Engineer: The starting design is a nanobody against the bacterial addiction module toxin RelE.

Target: MYSVLYTREAKESIGRLSLKKKRQIKAAVERIACNPAIGKYLTGDLKGLLSYRSGDYRIIYRIYHKEITVIIVTVAHRKDVYK

Starting design: QVQLQESGGGLVQAGGSLRLSCAASGTTFRINFMGWYRQAPGKEREFVATIFDSGETLYADSVKGRFTISRDNAKNTVYLQMNSLKPEDTAVYYCAVAVYRDDDWFATPAYWGQGTQVTVSS

Folding the sequences together gives this model.
């Protein structure tokens, strides 16, 4: 079970969501904290990051195994894939 | 801070059962979700089971149908009922909890127990 921290970008992105969507993202982050390996590793310029899908959103995160910590890097709507 | 007290480990024959318990204590905290992990000698720590605040559960494939996680929110305690135990289940079992922090959903600190030894003899 990993501790979870957020970048400023992730906090801002989540802060813009409705309360219902915030709760949805929180539940997905809790599953990641439980077992961070459930996401998919990204390639190319995003190498070292993972992606986890929650409905219409992607949660982009990094695992720090030594610190037993997950950093939520950003949360993006699937339509905003180019961000 | 949160302190975890594990109990219920020991030596059991293959096919037997054990029940693990983990009680969380400390000042000013609310448990969000609780789980069990295990580590065999020379192996990485692996996920076993989690129970969420909603009551939803999640299991590793290797323990599905044999292990059952449950919680008692009044006692801040999580249980792991382990049935049909196999030698491969031999490990140190760790309790872990994630807490709510002042309704700050941006912070989800996790705490770990000391571990309890489970040994399954053939």
């Amino acid at each position: 079970m990993y501790s979870v921290l957020y970048t400023r970008e992730a906090k801002e992105s989540i802060g813009r969501l409705s309360l219902k969507k915030k709760r949805q993202i929180k539940a997905a982050v809790e599953r990641i904290a439980c077992n961070p390996a459930i996401g998919k590793y990204l390639t190319g310029d995003l190498k070292g990051l993972l992606s986890y899908r929650s409905g219409d959103y992607r949660i982009i995160y990094r695992i720090y195994h030594k610190e037993i910590t997950v950093i939520i890097v950003t949360v993006a709507h699937r339509k905003d894939v180019y961000k | 801070q949160v302190q975890l007290q594990e109990s219920g480990g020991g030596l059991v024959q293959a096919g037997g059962s054990l029940r693990l318990s983990c009680a969380a204590s400390g000042t000013t905290f609310r448990i969000n979700f609780m789980g069990w992990y295990r580590q065999a000698p020379g192996k990485e720590r692996e996920f076993v089971a989690t129970i969420f605040d909603s009551g939803e559960t999640l299991y590793a494939d290797s323990v599905k149908g044999r292990f059952t996680i449950s919680r008692d929110n009044a006692k801040n305690t999580v249980y792991l009922q382990m049935n049909s135990l196999k030698p491969e289940d031999t490990a140190v079992y760790y309790c872990a909890v994630a807490v709510y922090r002042d309704d700050d959903w941006f912070a989800t600190p996790a705490y770990w127990g000391q571990g309890t030894q489970v040994t399954v003899s053939s």

How does it sit?

Analyst: Its CDR1 and CDR2 face the target helix carrying Glu30, Arg31 and Cys34. CDR3 runs along the target strand at Ser3 to Tyr6, while framework Tyr37 and Trp112 hold the target's Met1. Numbering is sequential along each chain, not an antibody scheme. Every structure and binding outcome here is computed, not measured.

Engineer: D53E with P109A: keep or toss, binding-wise?

Analyst: Keep; predicted binding improves greatly, making this the best design so far. Glu53 only grazes target Lys26, and Ala109, like the proline, grazes target Ser3. Elsewhere, binder Tyr100 gains a hydrogen bond to Lys26 and Arg101 meets target Leu5. Removing proline may let CDR3 settle differently, but neither change is isolated.

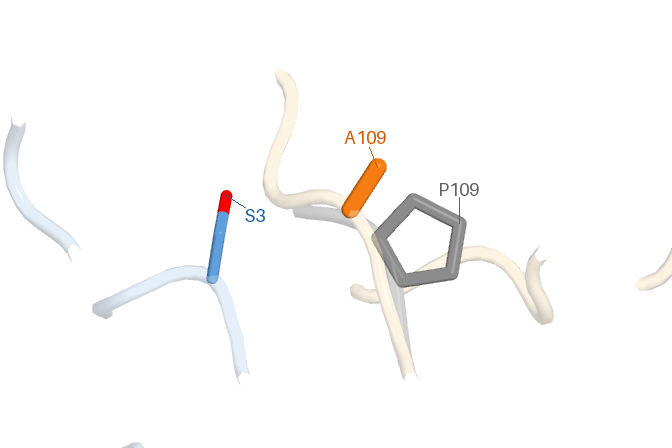
P109A beside target Ser3, with the old side chain gray, the new one orange and target residues blue. The close-ups each come from a single predicted structure, whose polar contacts are dashed; some don't hold up in repeat predictions, and the text doesn't count them.

Engineer: What are F33L, E53I, A107I and A110K likely to do to binding?

Analyst: Likely diminish it sharply; no reliable pose emerges. Ala110 lies against target Met1 and Tyr2, where a long, charged lysine may not fit, though any of the changes could contribute.

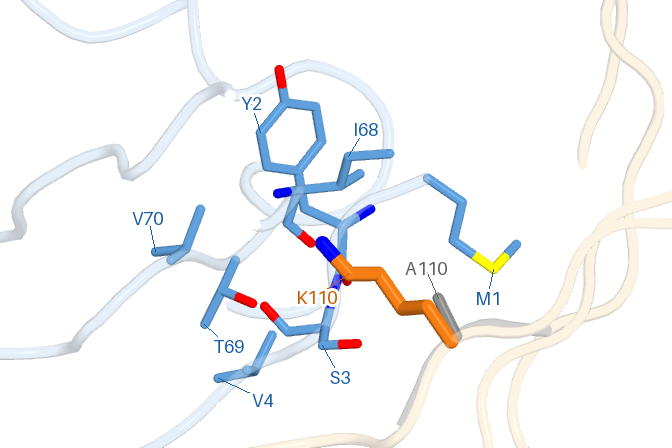
A110K near target Met1 to Val4, with the variant overlaid on the earlier pose.

Engineer: Is the N32R, T108L variant going to bind the target worse?

Analyst: No, about equally in the prediction, so it isn't adopted. Arg32 turns a hydrogen bond with target Glu30 into a salt bridge. Leu108 retains the backbone hydrogen bond to target Val4 and adds packing there. Losses elsewhere, including binder Phe52's contact with Glu30, may offset that.

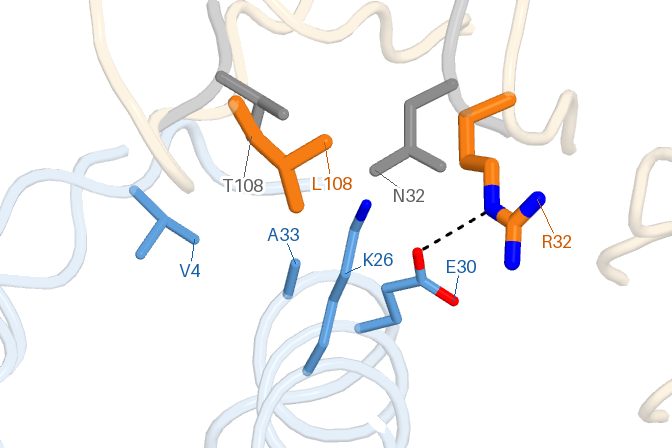
T108L and N32R with target Val4, Lys26 and Glu30.

Engineer: F33L, T50D, Y100Q and F106L: keep or toss?

Analyst: Toss; predicted binding worsens greatly, and the pose shifts. Leu33 loses target Met1 and Cys34. Asp50 gives up packing on Cys34 to pair with target Arg31, while binder Glu56 loses that same salt bridge. Gln100 lacks tyrosine's hydrogen bond to target Lys26. Adding charge beside a nonpolar patch looks a poor trade.

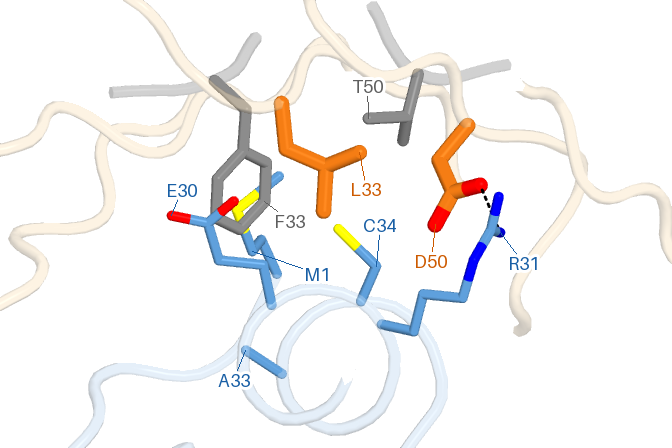
F33L and T50D with target Met1, Glu30, Arg31 and Cys34.

Engineer: What are N32R and F33I likely to do?

Analyst: Likely diminish binding. Ile33 preserves phenylalanine's contacts with target Met1, Glu30 and Cys34. Arg32 pairs with Glu30 but here also approaches target Lys26, so repulsion between positive charges is a possible cost.

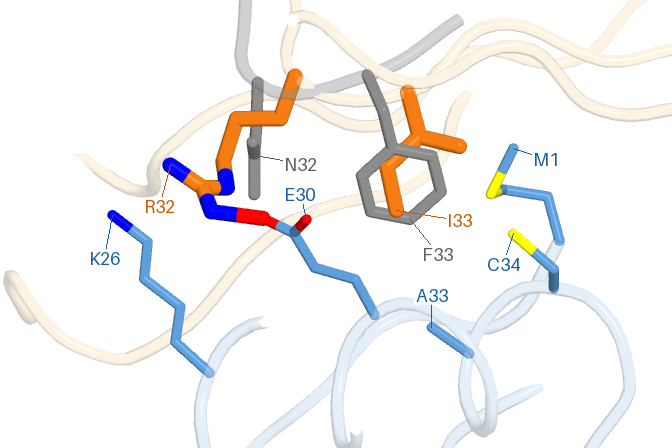
F33I and N32R with target Met1, Lys26, Glu30 and Cys34.

Engineer: Is the A96I, F106M variant going to bind worse?

Analyst: Yes, much worse, as modelled. Ile96 still touches target Met1, and Met106 still touches target Tyr6 and Ile14, but binder Trp112 loses its hydrogen bond to Met1's backbone. Extra bulk may disturb that corner, or methionine may replace a flat ring poorly.

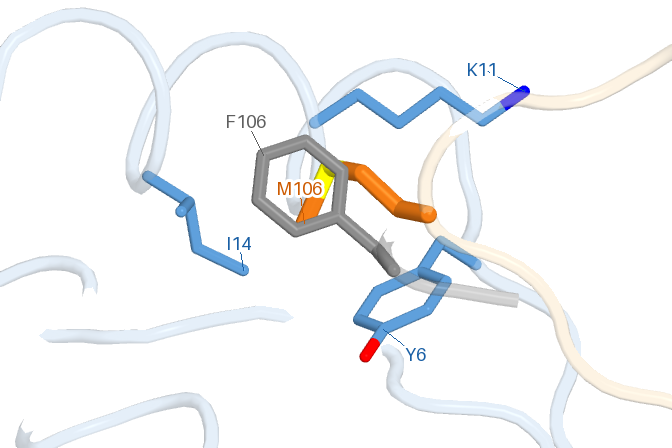
F106M with target Tyr6, Lys11 and Ile14.

Engineer: G35N with A107L: keep or toss?

Analyst: Toss; predicted binding is far worse, with no dependable pose. Gly35 skims target Met1 and Ala107 rests on target Tyr6. Both changes enlarge small residues, so crowding is plausible.

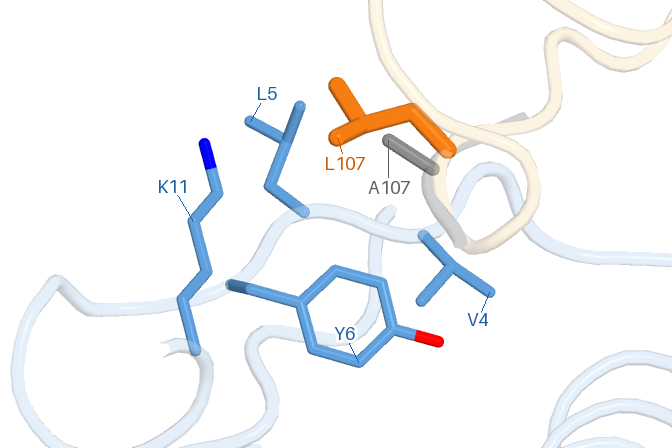
A107L near target Val4, Leu5 and Tyr6.

Engineer: What are F33V and Y100W likely to do?

Analyst: Likely diminish binding greatly. The smaller Val33 loses target Cys34. Trp100 still lies on target Lys26, but its hydrogen bond goes to target Glu30 instead. Either change could be responsible.

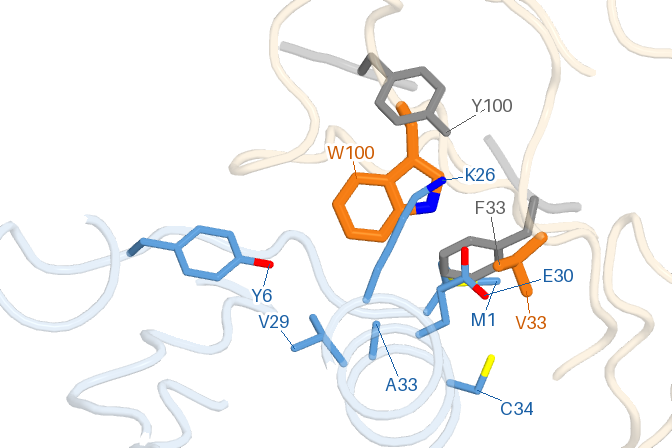
F33V and Y100W with target Met1, Lys26, Glu30 and Cys34.

Engineer: Is the F52M, T108S variant going to bind worse?

Analyst: Yes, far worse in the prediction. Met52 retains target Glu30 but loses Cys34, suggesting the ring covers this helix better. Ser108 preserves the backbone bond to target Val4, while binder Trp112 loses its bond to target Met1.

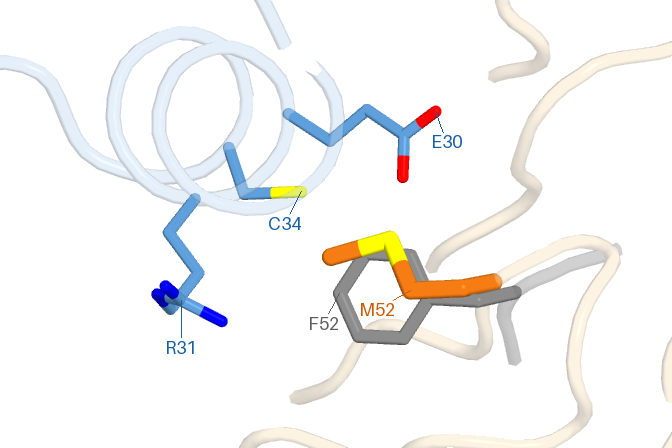
F52M with target Glu30, Arg31 and Cys34.

Engineer: F33I with T108L: keep or toss?

Analyst: Keep; predicted binding improves, and both join the best design so far. Ile33 holds target Met1, Glu30 and Cys34, while Leu108 adds packing on target Val4 and Glu30 to its backbone bond. Binder Tyr100 switches its hydrogen bond from target Lys26 to Glu30, and Asn32 lets go of Glu30. Neither change helped when paired with N32R, so the benefit seems to depend on context.

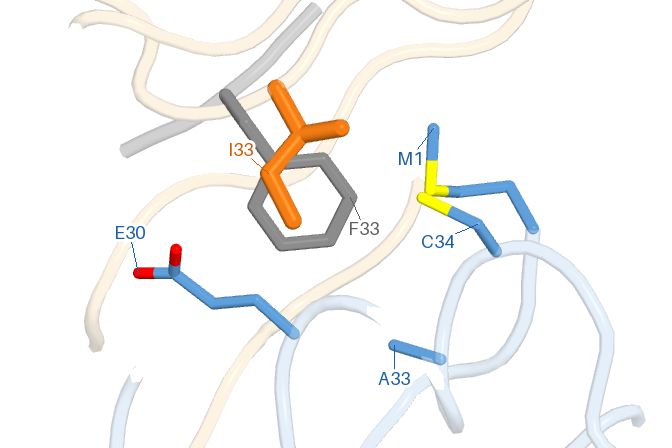
F33I with target Met1, Glu30 and Cys34.

Engineer: What are A98I and A107F likely to do?

Analyst: Likely diminish binding sharply. Ile98 adds target Ala33 to its Met1 contact, but Phe107 only brushes target Leu5, and binder Asp104 loses a salt bridge with target Lys11. The added bulk may displace CDR3.

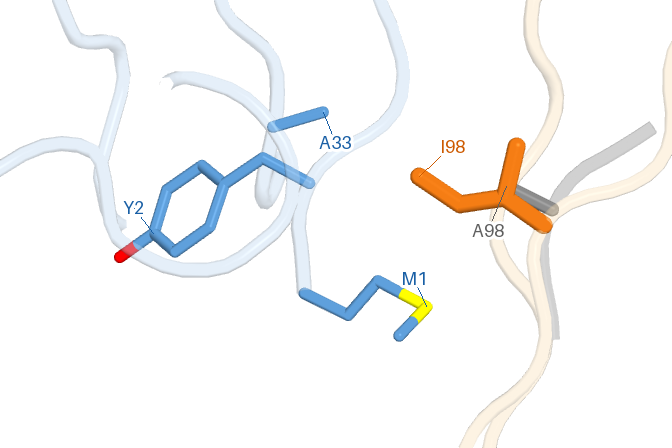
A98I with target Met1, Tyr2 and Ala33.

Engineer: Is the G35E, F52L, A107P, A110S variant going to bind worse?

Analyst: Yes, much worse, as computed, and in a different pose. Glu35 pairs with target Arg62, Leu52 moves to target Thr7 and Ile71, and Ser110 leaves target Met1 to Ser3 for Asp45 and Arg62. These new contacts apparently don't make up for the original site.

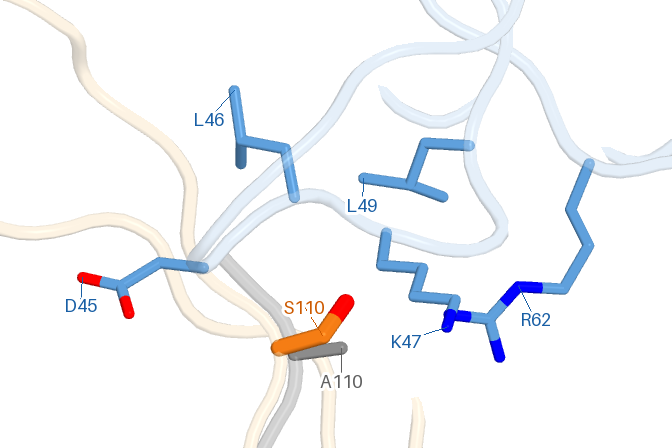
A110S near target Asp45 and Arg62, with the old binder overlaid on the new pose.

Engineer: I33V, Y100D, D104S and F106S: keep or toss?

Analyst: Toss; predicted binding worsens. Val33 retains isoleucine's partners, and Asp100 trades contact with target Glu30 for a salt bridge to Lys26. Ser104 loses target Lys11, and Ser106 gives up most of phenylalanine's packing on target Tyr6, Ile14 and Lys26. Losing two rings probably outweighs the new charge pair.

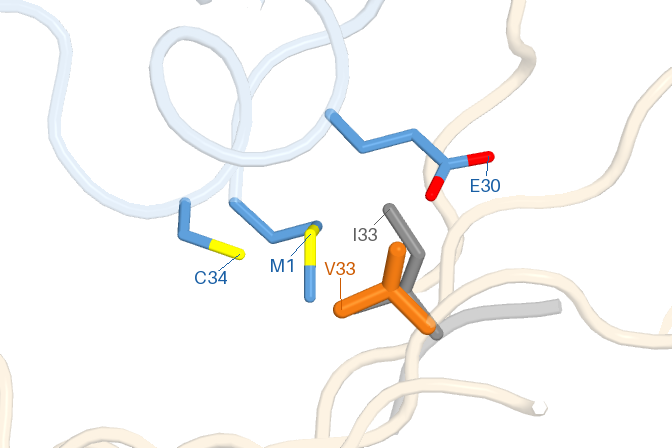
I33V with target Met1, Glu30 and Cys34.

Engineer: What are I33L, F52M, Y100W and L108N likely to do?

Analyst: Likely diminish binding greatly. Leu33 touches the same residues as before, but Met52 again loses target Cys34. Trp100 lacks the hydrogen bond to target Glu30, and polar Asn108 stays on target Val4 but leaves Glu30. Binder Ala96 and Ala110 also lose target Met1, so the damage looks distributed.

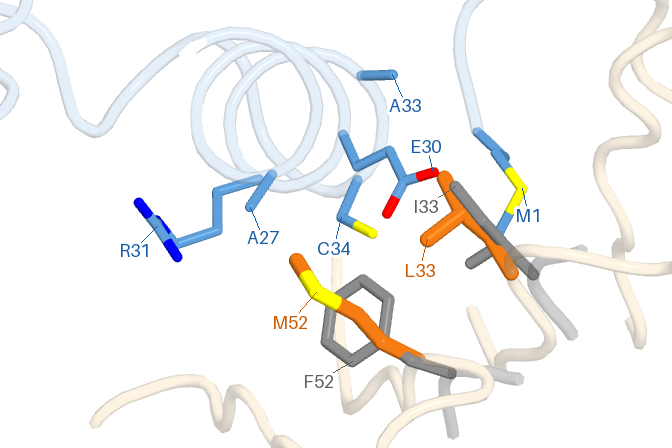
I33L and F52M with target Met1, Glu30, Arg31 and Cys34.

Engineer: Is the Y100D, A107P variant going to bind worse?

Analyst: Yes, worse in the prediction. Asp100 again pairs with target Lys26, sacrificing tyrosine's packing and its bond to target Glu30. Pro107 only skims the target strand, and binder Asp104 loses target Lys11. Proline may also constrain the loop.

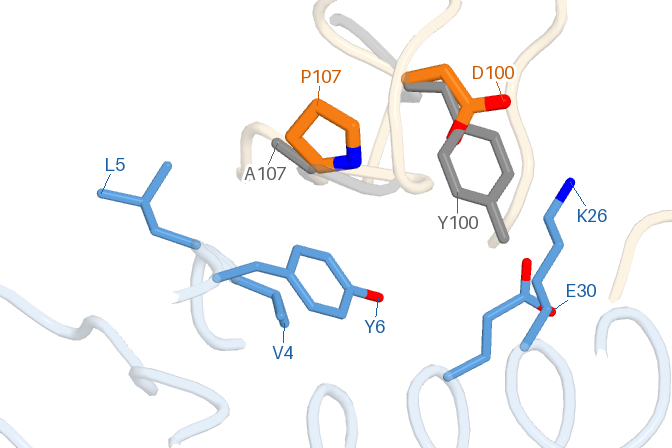
Y100D and A107P with target Val4, Tyr6, Lys26 and Glu30.

Engineer: F106Y with A107D: keep or toss?

Analyst: Either. Predicted binding is essentially unaffected, so the best design so far stands. Tyr106 keeps a ring on target Tyr6, exchanging Ile14 and Lys26 for Lys11. Asp107 rests on target Leu5, so alanine isn't the only residue tolerated there.

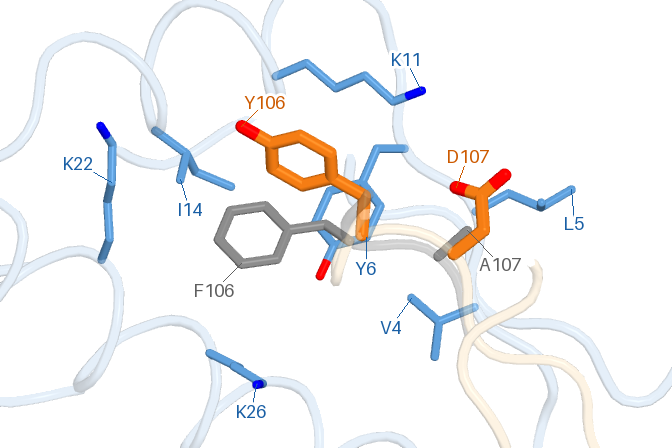
F106Y and A107D with target Leu5, Tyr6, Lys11 and Ile14.

Engineer: What are F29L, N32R, W105I and A109I likely to do?

Analyst: Likely enhance binding, and they all carry forward. Arg32 forms a salt bridge with target Glu30, which Asn32 no longer touched. Leu29 and Ile105 make no lasting contact, and Ile109 grazes target Ser3 and Leu5. Binder Leu58, Phe106 and Trp112 gain packing on target Cys34, Lys11 and Ile68, respectively. The salt bridge may help, but no change is isolated.

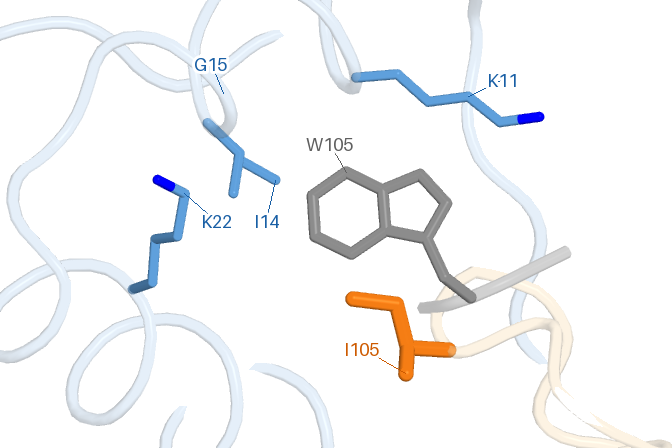
W105I near target Lys11, Ile14 and Lys22.

Engineer: Which design comes out best overall?

Analyst: That one, carrying F29L, N32R, F33I, D53E, W105I, T108L and P109I relative to the start. Its modelled interface is confident, and it is predicted to bind far better than the starting design.

Final design: QVQLQESGGGLVQAGGSLRLSCAASGTTLRIRIMGWYRQAPGKEREFVATIFESGETLYADSVKGRFTISRDNAKNTVYLQMNSLKPEDTAVYYCAVAVYRDDDIFALIAYWGQGTQVTVSS

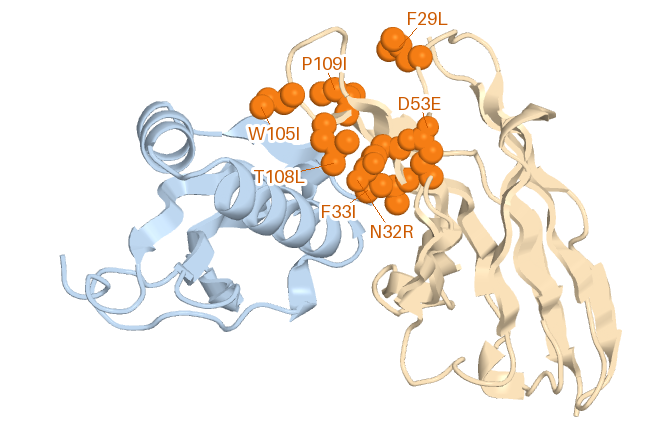
The final complex, with the target pale blue, the binder pale orange and side chains that differ from the start as orange spheres.

Engineer: What does this target want from a binder?

Analyst: The predictions favor a close fit around target Met1, from binder Ile33, Tyr37, Trp112 and small alanines at 96, 98 and 110. Along the target strand, they favor backbone hydrogen bonds from Leu108 to Val4 and Ala110 to Ser3, with nonpolar packing at 108 and an aromatic ring at 106 against Tyr6.

On the target helix, they favor Thr50, Phe52 and Leu58 covering Cys34, and Tyr100 spanning Lys26 and Glu30. Binder Glu56 pairs with Arg31, and Arg32 with Glu30, though that arginine appears in a better variant only once Ile33 and Leu108 are both present.

They disfavor replacing Gly35, enlarging the alanines around Met1, leucine or valine at 33, large hydrophobics or proline at 107, and giving up Phe52, Tyr100 or the ring at 106. Since the changes came in groups, these preferences are inferences.